Antibody design against a biotin-requiring enzyme from Bacillaceae

Target sequence: MFQKIHEVSSFEQGKIAEVYVKPLEYVYEWEPLFTIQTENGSLAKVHVGASGIIKDIHVTAGETIKADTVLAVIEDDLKLSGSD

Starting antibody Fv, numbered sequentially along each chain: VH: QVQLPESGPRLVKPSETLSLTCSVSGESISSGSYLWTWIRQHPGKGLEWIGNILDDGSTNYSPSLKTRLTISIDTSKNQFYLRLNSATAADTAVYYCARFFLQSGGLLYVDLNSVVWGQGTTVTVSS VL: DIVMTQSPLSLPVTPGEPASISCRSSQSDPNDKLSKFIDWYLQKPGQSPQLLIYLLSNRASGVPDRFSGSGSGTYFTLKISRVEAEDVGVYYCMQDLRLPYTFGQGTKVEIK

Structure prediction before any mutation:
């Protein structure tokens, strides 16, 4: 029996503004995990389209990230919004 | 500059389908990743989030409306749509479409400083 | 669903004086997470809503510094340090932590 693992990655450069989650915390689909300050100074929320347990957090507030940086790892509990 | 005019019938009879169109002007609806959103405002009451659609066609719906609600998108017409079946008087409201900027892919986020609202359209459901 | 409850629902003000609007959530959240995802909108007469405050306390672009947001737990406040005539309209709090996103009922601010 497999649990599906999601890596949460950034597609943009920026700076982690805040981290709202901890390892072993349950998160809901579309719940924000981080805010990122982008290069133009805007704050953006980071979401994922799955619910489950935070297995790992790879970043801290204030950290500069590049594109494709893995921010967090989530173990999916296989509950999908709008699924069957 | 981006504009989001709403259009559709202003009067809907009970049990009929409420249908609205949001026409996006000033940019291509497919030029970026956005949350294409419907929000309504009841007479003398507050705002209610209805739902949204992403550029990949996936949707999020308000649970109270989900069984009657369809949101769809047509990139060739630069439009997205609201369909609410089995209308009742409780569906009388001003309907707004809105755009939230979404950084796409497996990492999804919303830049709240780039939110754009339409001007709103009043729909009355009356027998 | 997270219910957002505003107080007062009607707020007559005198220009130059401070004003305060409160918003309370029906749920608390571990680690005070909900408070971080409170937004405030203003709908001026005849206009669409416009964003004032996002992520609890950040002013949107072009919003004067007389507007401030704060709060923790289940209680959140929008303050206007010196009300101006252009500040009239209906103010809404909103939570965007969890679907469905929910708004307060609105607070109508008007000059008395």
């Amino acid at each position: 029996m497999f649990q599906k693992i999601h890596e949460v990655s950034s597609f943009e450069q920026g700076k982690i503004a805040e981290v709202y989650v901890k390892p072993l915390e349950y998160v809901y689909e579309w719940e924000p995990l981080f805010t990122i300050q982008t290069e133009n100074g805007s704050l953006a929320k980071v979401h994922v389209g799955a619910s489950g347990i935070i297995k790992d957090i790879h970043v801290t507030a204030g950290e500069t990230i590049k594109a494709d940086t893995v921010l967090a790892v989530i173990e999916d509990d296989l509950k999908l919004s709008g699924s069957d | 500059q981006v504009q989001l005019p709403e259009s559709g019938p202003r009067l809907v009879k009970p049990s009929e389908t409420l249908s609205l169109t949001c026409s996006v002007s000033g940019e291509s609806i497919s030029s970026g990743s956005y949350l294409w959103t419907w929000i309504r405002q009841h007479p003398g009451k507050g705002l209610e989030w209805i739902g949204n659609i992403l550029d990949d066609g996936s949707t999020n719906y308000s649970p109270s409306l989900k069984t009657r609600l369809t949101i769809s998108i047509d990139t060739s017409k630069n439009q997205f749509y609201l369909r609410l079946n089995s209308a009742t008087a409780a569906d009388t409201a001003v309907y707004y479409c809105a755009r939230f900027f979404l950084q796409s892919g497996g990492l999804l986020y919303v830049d709240l400083n780039s939110v754009v609202w339409g001007q709103g359209t009043t729909v009355t459901v009356s027998s | 669903d997270i219910v957002m409850t505003q107080s007062p629902l009607s707020l007559p003000v005198t220009p130059g004086e401070p004003a305060s609007i409160s918003c309370r959530s029906s749920q608390s959240d571990p680690n005070d997470k909900l408070s971080k995802f409170i937004d405030w909108y203003l709908q001026k007469p005849g206009q669409s809503p416009q964003l004032l405050i996002y992520l609890l306390s950040n002013r949107a672009s072009g919003v004067p510094d007389r507007f401030s947001g704060s709060g923790s737990g289940t209680y959140f406040t929008l303050k206007i340090s010196r009300v101006e005539a252009e500040d009239v309209g209906v103010y809404y709090c909103m939570q965007d932590l969890r679907l469905p996103y929910t708004f307060g009922q609105g607070t109508k601010v008007e000059i008395k």

Every structure and binding effect described here is a computer prediction, not a measurement.

1. Heavy Leu107 in CDR-H3 lies against target Val8, Ser9, Ser10 and Val46, and light Leu99 touches target Trp30. What do heavy L107V and light L99I do? The variant scores below the starting design, which remains the reference. No reliable pose emerges, so contacts cannot explain why these conservative changes are costly.

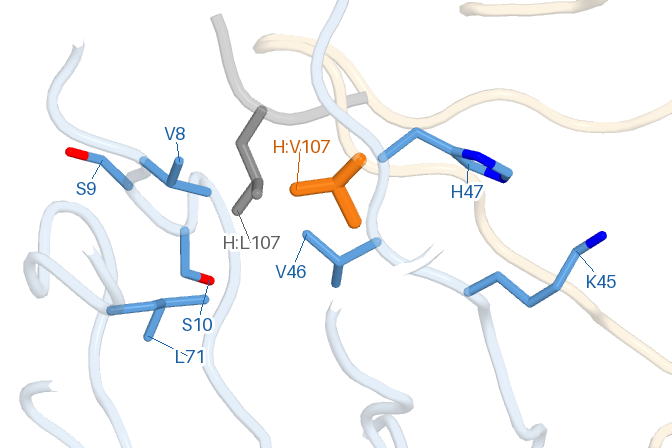
Heavy L107V overlaid on the earlier pose near target Val8, Ser9, Ser10 and Val46, with the old side chain gray, the new orange and the target blue. In every panel, a dashed line is a polar contact in that particular model; the description keeps to bonds found in a majority of the models.

2. Heavy Leu108 touches target Trp30 and makes a backbone hydrogen bond with His47, as heavy Val110 does with target Lys45. Heavy Gly106 has no steady partner, while light Arg98 meets target Tyr28 and Glu31. What follows from heavy G106Y, L108N and V110D with light R98Y? Predicted affinity falls sharply, and the pose is uncertain. Losing hydrophobic side chains and the arginine's salt bridge to target Glu31 may both contribute.

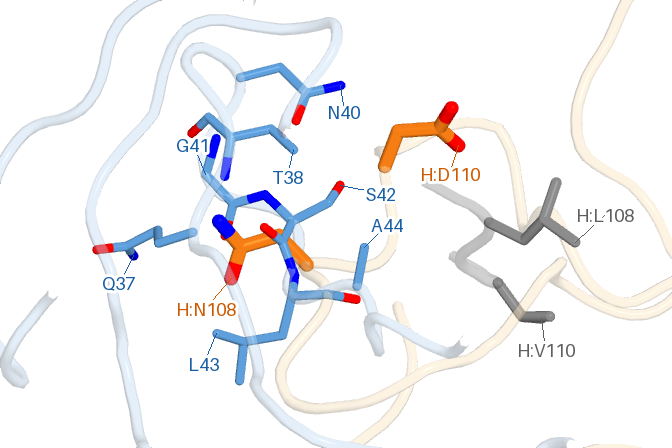
Heavy L108N and V110D overlaid on the earlier pose, with target Gln37, Thr38, Leu43 and Ala44.

3. Heavy Asn113 in CDR-H3 only grazes target Ser42. Does lengthening it through N113Q matter? The change is predicted to be beneficial and enters the reference. Gln113 rests against target Lys45, and the pose shifts. Heavy Leu107 leaves target Ser9 and Ser10 for His6 and a backbone bond with Gly49, while heavy Gln103 loses its hydrogen bond to target Glu12. The extra reach probably helps the loop settle differently.

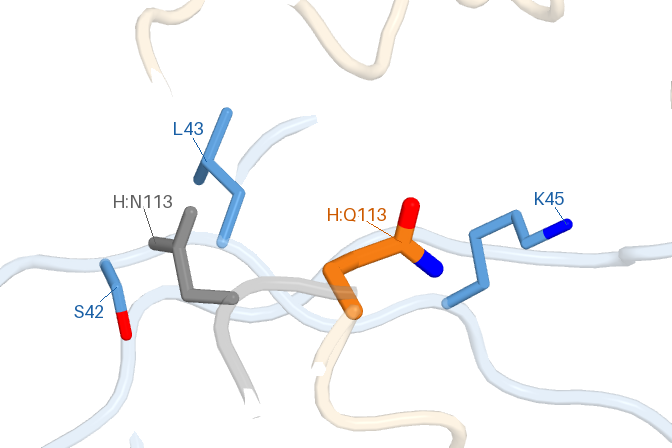
Heavy N113Q beside target Ser42, Leu43 and Lys45.

4. Heavy Gln103 now touches target Phe11, and heavy Leu108 sits among target Val8, Ser9, Ser10, Phe11, Val46 and Leu71. How do heavy Q103R and L108M fare? The modelled interaction gets stronger, and both are kept. Arg103 stays on target Phe11 and adds a salt bridge to Glu12, while Met108 covers target Ser10, Phe11, Val46 and Leu71. The charge pair, or flexible methionine's fit to this largely hydrophobic patch, could explain the gain.

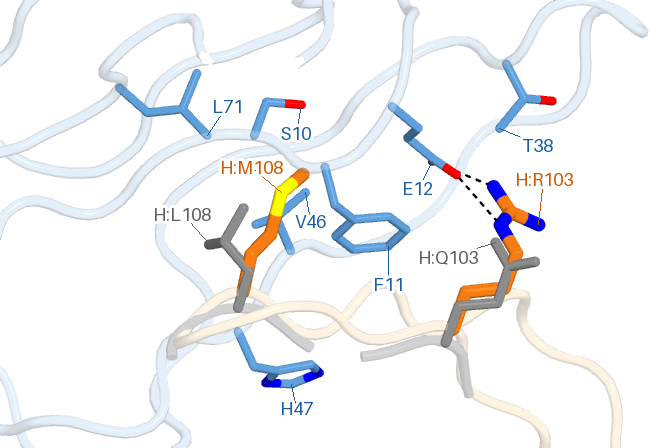
Heavy Q103R and L108M with target Phe11, Glu12, Val46 and Leu71.

5. Alongside heavy Arg103 and Met108, heavy Leu107 touches target His6 and Val8, and heavy Tyr109 contacts target Trp30 and bonds to the His47 backbone. What if heavy R103Y, L107G, M108L and Y109F come together? The result is a much poorer predicted binder. Tyr103 cannot form the salt bridge, and Gly107 hardly reaches the target. The backbone bonds to target His47 and Lys45 slip from heavy positions 109 and 111 back to 108 and 110, suggesting that these side chains help set the loop's alignment.

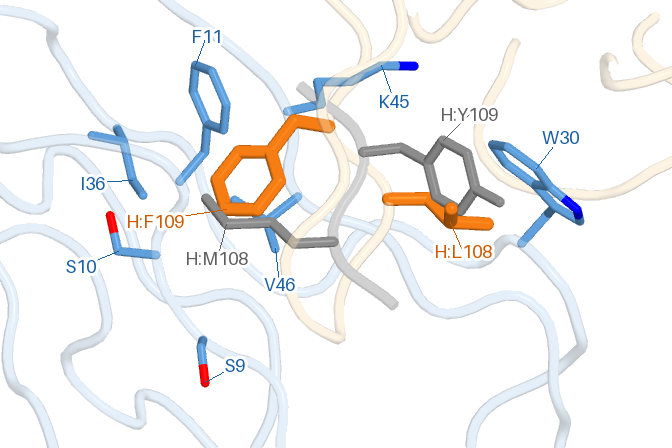
Heavy M108L and Y109F with target Phe11, Trp30, Ile36 and Val46.

6. Heavy Met108 reaches target Ser10, Phe11, Val46 and Leu71, and light Leu55 in CDR-L2 meets target Thr35, Leu43 and Lys45. What is the effect of heavy M108V with light L55M? Predicted affinity falls. Light Met55 keeps the same partners, but heavy Val108 touches only target Val8 and Phe11. Valine is plausibly too short for this patch, although neither change is tested alone.

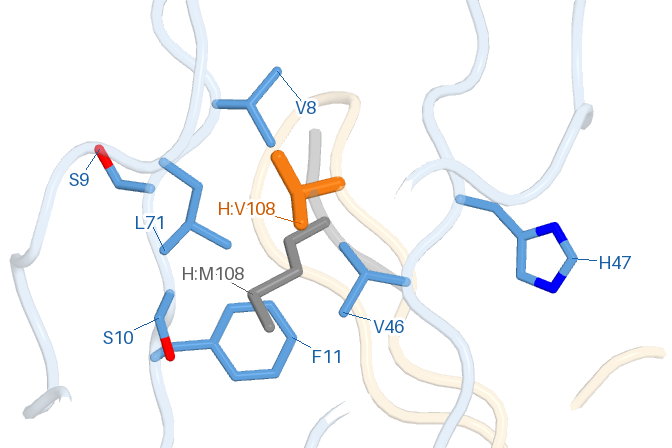
Heavy M108V with target Val8, Phe11, Val46 and Leu71.

7. Heavy Gly105 skims target Ser9 and Phe11, and light Leu97 in CDR-L3 rests on target Pro32. Where do heavy G105E and light L97Y place the design? It scores far below the reference. Light Tyr97 hydrogen-bonds to target Glu31, while heavy Glu105 finds no lasting partner. The pose shifts, taking heavy Met108 from target Ser10 and Phe11 to Trp30 and His47. That displacement may outweigh the new bond.

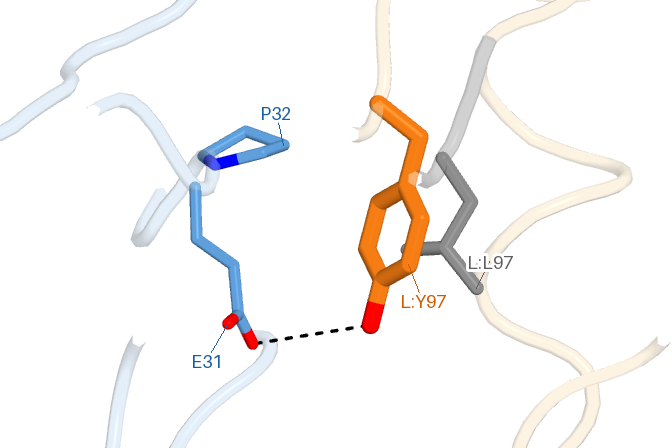
Light L97Y beside target Glu31 and Pro32.

8. Light Lys33 in CDR-L1 touches target Tyr20 and forms salt bridges with Glu25 and Glu31. Heavy Leu107 and Met108 cover the area around target Val8 and Phe11, and heavy Leu112 brushes target Ala44. What comes of heavy L107Y, M108F and L112Y with light K33E? The modelled interaction gets far weaker, with no dependable pose. Repulsion between light Glu33 and the target's glutamates is one possible cause, and crowding by the new rings is another.

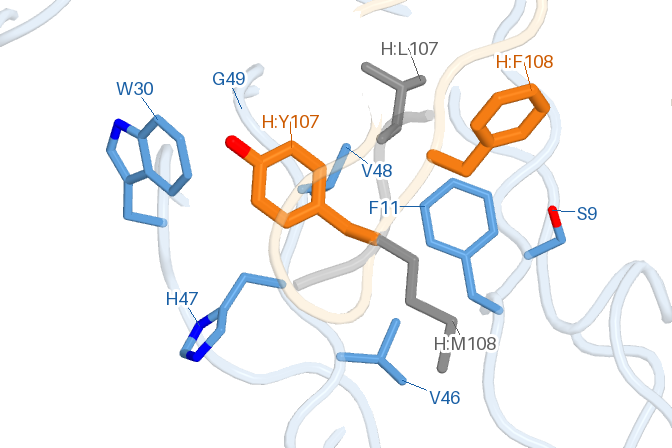
Heavy L107Y and M108F with target Phe11, Trp30, His47 and Gly49.

9. Light Tyr54, a framework residue, leans on target Leu43, and light Tyr101 in CDR-L3 only just reaches target Trp30 and His47. How do light Y54D and Y101L compare? They are predicted to be strongly deleterious. Leu101 contacts target Trp30, but Asp54 gives up target Leu43. The pose moves and heavy Arg103 loses its salt bridge, so one or both tyrosines may help position CDR-H3.

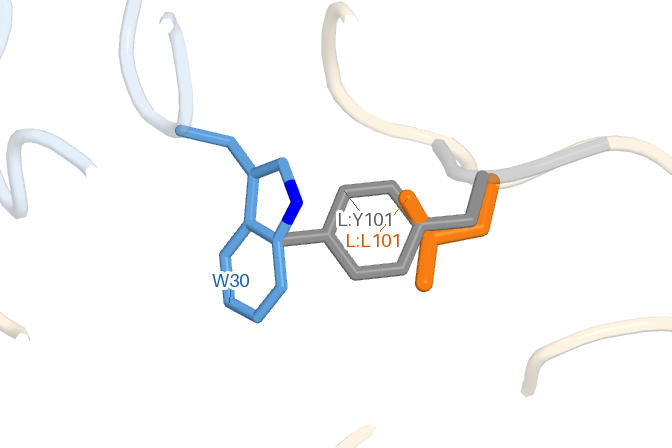
Light Y101L near target Trp30, with the old binder overlaid on the new pose.

10. Heavy Leu35 in CDR-H1 and heavy Tyr109 both touch target Trp30, while light Tyr54 and Leu55 share target Leu43. What happens with heavy L35F and Y109L plus light Y54N and L55I? Predicted affinity falls steeply. The antibody cannot be placed reliably, so disturbed packing at these hydrophobic sites is only a guess at the cause.

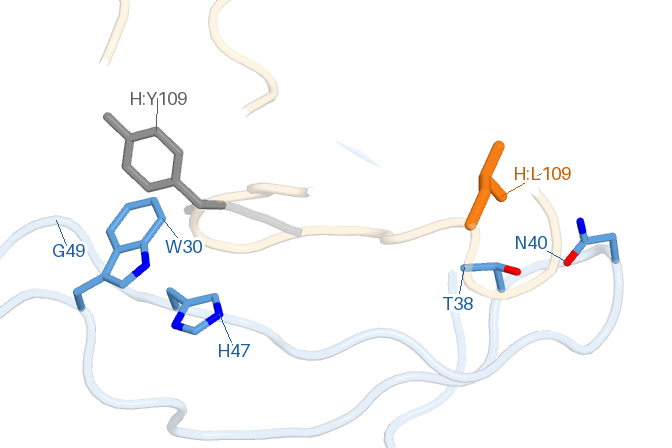
Heavy Y109L overlaid on the earlier pose, with target Trp30, His47 and Gly49.

11. Heavy Asp111 holds target Lys45 by a backbone bond and a salt bridge. Heavy Leu35 and Leu54 contact target Trp30, and light Tyr54 contacts target Leu43. What do heavy L35A, L54Q and D111L with light Y54D produce? They give a far poorer predicted binder. Heavy Ala35 and Gln54 largely release target Trp30, and heavy Leu111 keeps the backbone bond but lacks the charge. A new salt bridge from light Asp54 to target Lys45 apparently cannot offset these losses.

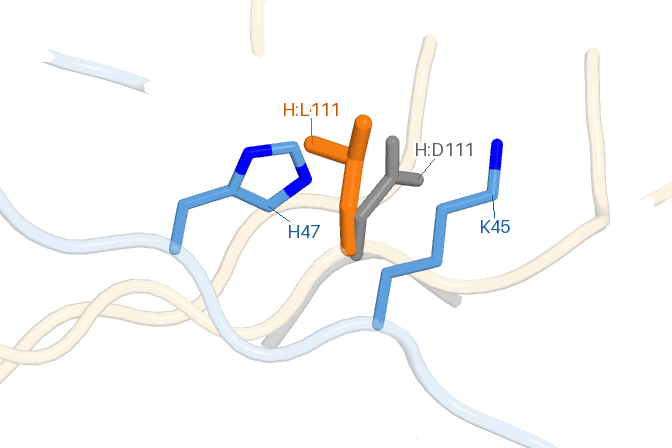
Heavy D111L beside target Lys45 and His47.

12. Heavy Leu102 touches target Trp30, heavy Arg103 and Asp111 pair with target Glu12 and Lys45, and heavy Leu112 grazes target Ala44. How does the design respond to heavy L102W, R103N, D111G and L112I? It scores far below the reference. Trp102 and Asn103 have no steady partners, Gly111 retains only the backbone bond, and Ile112 meets target Ser42. The missing salt bridges and looser packing around target Phe11 probably share responsibility.

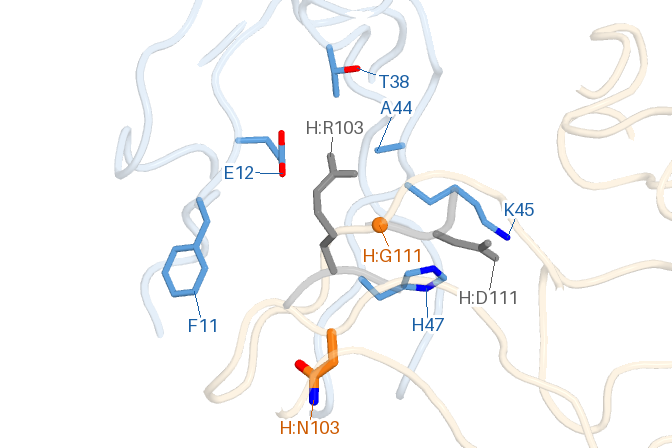
Heavy R103N and D111G with target Phe11, Glu12 and Lys45.

13. Light Leu97 sits against target Pro32. What does light L97Y do by itself? The modelled interaction gets much weaker. Tyr97 touches target Glu31 and Pro32, yet heavy Arg103 and Met108 both lose target Phe11, and the methionine also loses target Leu71. The larger ring seems to disturb packing at a distance, and could be enough to explain step 7.

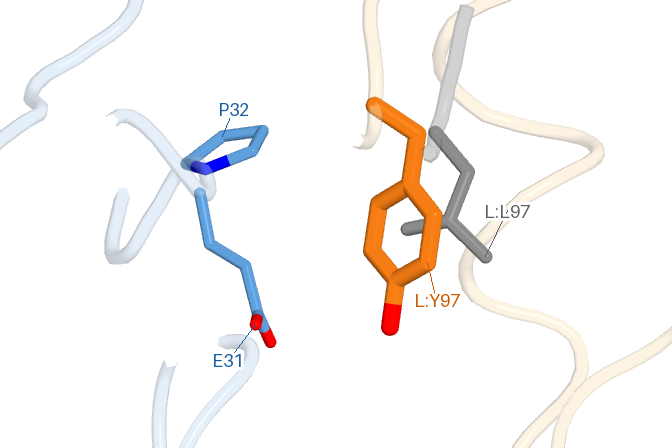
Light L97Y with target Glu31 and Pro32.

14. Heavy Asp111 engages both the backbone and the charged side chain of target Lys45. What is the result of heavy D111Y alone? It is predicted to be deleterious. Tyr111 preserves the backbone bond and still lies against the lysine, but the salt bridge disappears, and heavy Leu35 and Gln113 lose their contacts with target Trp30 and Lys45. As steps 11 and 12 also suggest, the negative charge likely matters.

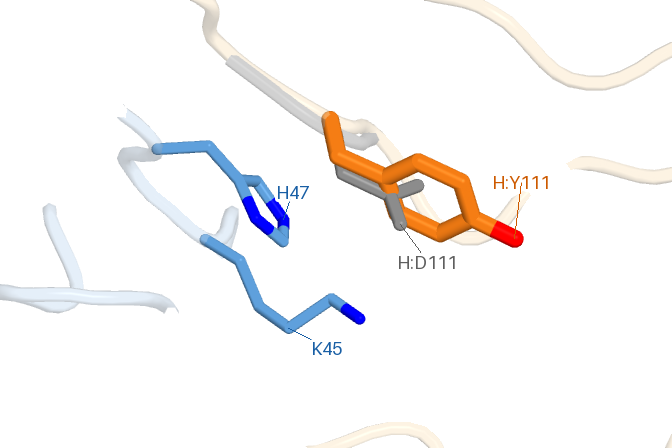
Heavy D111Y beside target Lys45 and His47.

15. Heavy Leu102, Gly105 and Leu107 lie by target Trp30, Phe11 and His6 respectively, and light Leu55 by target Leu43. What does enlarging them through heavy L102F, G105A and L107F and light L55F do? Predicted affinity falls a long way. Heavy Ala105 settles on target Phe11, heavy Phe107 adds target Ala50, and light Phe55 adds target Ala44. However, heavy Phe102, Val110 and Gln113 are parted from target Trp30, Ile36 and Lys45, so the added bulk may spoil the loop's seating.

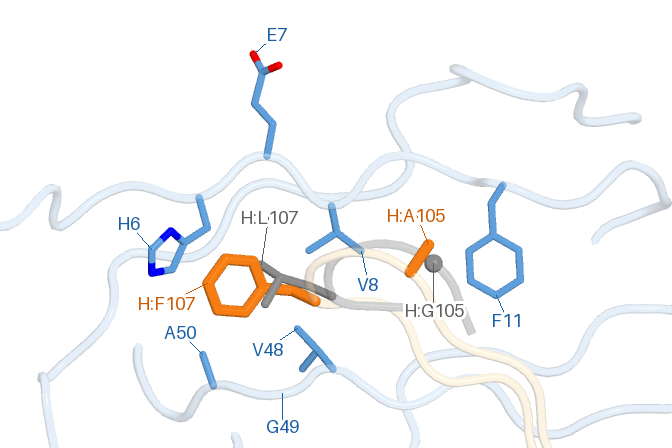
Heavy G105A and L107F with target His6, Phe11, Gly49 and Ala50.

16. Heavy Gly105 scarcely meets target Phe11, while light Tyr54 rests on target Leu43. How do heavy G105S and light Y54M fare? The pair scores below the reference. Heavy Ser105 gains contact with target Phe11, but light Met54 has no stable partner, and heavy Val110 loses target Ile36. Removing the tyrosine may be the cost: every variant lacking it does worse, though always with other changes present.

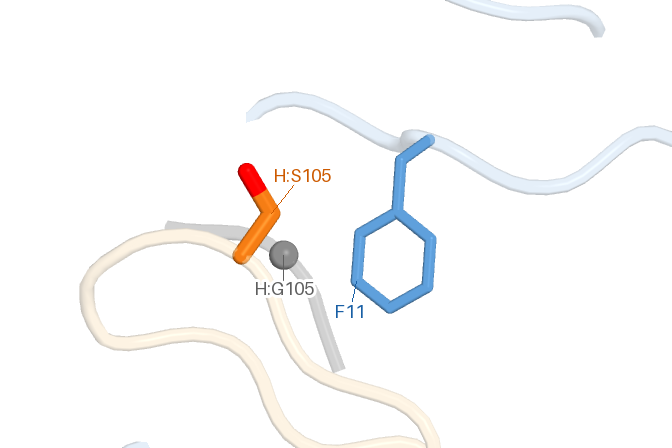
Heavy G105S beside target Phe11.

17. Heavy Asp56 and Asn60 in CDR-H2 make no steady contact, heavy Gly105 skims target Phe11, and heavy Val110 touches target Phe11 and Ile36. What follows from heavy D56S, N60H, G105E and V110I? Predicted affinity rises, and this variant becomes the reference. His60 hydrogen-bonds to target Glu29 and lies against Trp30. Heavy Glu105 rests on target Phe11, heavy Ile110 extends to target Glu12, and heavy Ser56 remains unengaged. Fuller coverage of the target's aromatic rings may explain the gain, but no single change can be credited.

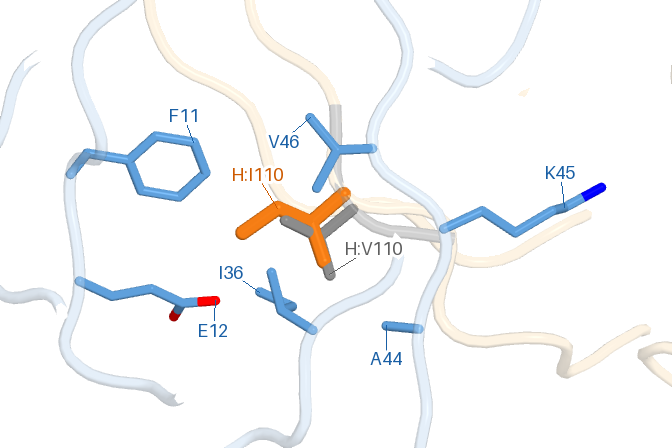
Heavy V110I with target Phe11, Glu12 and Ile36.

18. Heavy Ile110 touches target Phe11, Glu12 and Ile36, while light Lys33 bonds to the backbone of target Tyr20 and pairs with Glu25 and Glu31. What do heavy I110V and light K33R do? They are predicted to be about neutral, and the reference stays. Heavy Val110 retains target Phe11 and Ile36, and light Arg33 still touches target Tyr20 and pairs with Glu31. Preserving hydrophobicity and positive charge appears sufficient here.

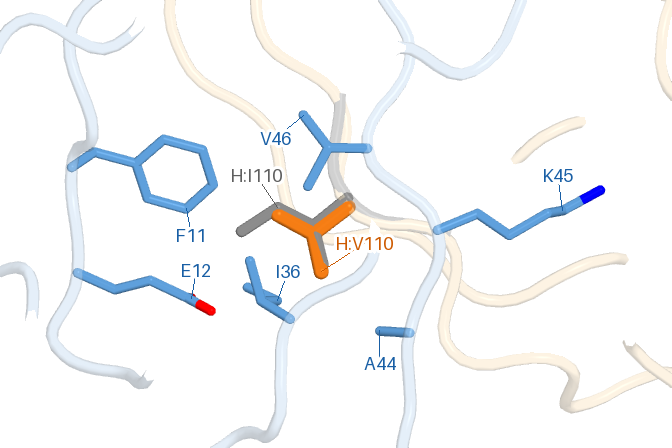
Heavy I110V with target Phe11, Glu12 and Ile36.

The best design comes from step 17 and is a far better predicted binder than the start. It carries heavy D56S, N60H, Q103R, G105E, L108M, V110I and N113Q, with the light chain unchanged.

Final sequence: VH: QVQLPESGPRLVKPSETLSLTCSVSGESISSGSYLWTWIRQHPGKGLEWIGNILDSGSTHYSPSLKTRLTISIDTSKNQFYLRLNSATAADTAVYYCARFFLRSEGLMYIDLQSVVWGQGTTVTVSS VL: DIVMTQSPLSLPVTPGEPASISCRSSQSDPNDKLSKFIDWYLQKPGQSPQLLIYLLSNRASGVPDRFSGSGSGTYFTLKISRVEAEDVGVYYCMQDLRLPYTFGQGTKVEIK

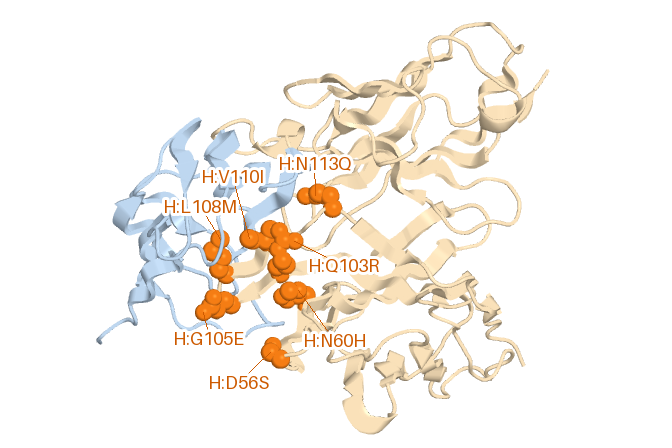
The whole final complex, with the target pale blue, the antibody pale orange and side chains that differ from the start as orange spheres.

The predictions favor a CDR-H3 whose backbone pairs with target Gly49, His47 and Lys45 through heavy positions 107, 109 and 111. The hydrophobic surface around target Phe11 suits a long, flexible methionine at heavy 108 and isoleucine or valine at heavy 110. Heavy Arg103 and Asp111 complement the charges of target Glu12 and Lys45, and glutamine at heavy 113 reaches that same lysine. Target Trp30 is best surrounded by heavy Leu35, Leu54, His60, Leu102 and Tyr109.

On the light chain, the predictions favor positive residues at 33 and 98 facing target Glu31, aspartate at 96 facing target Lys45, and keeping Tyr54, Leu55 and Leu97. The clearest things to avoid are tyrosine at light 97 and loss of the acid at heavy 111. Combined changes also argue, less directly, against valine at heavy 108 and against replacing interface leucines with aromatic rings, whose new contacts can come with lost packing elsewhere.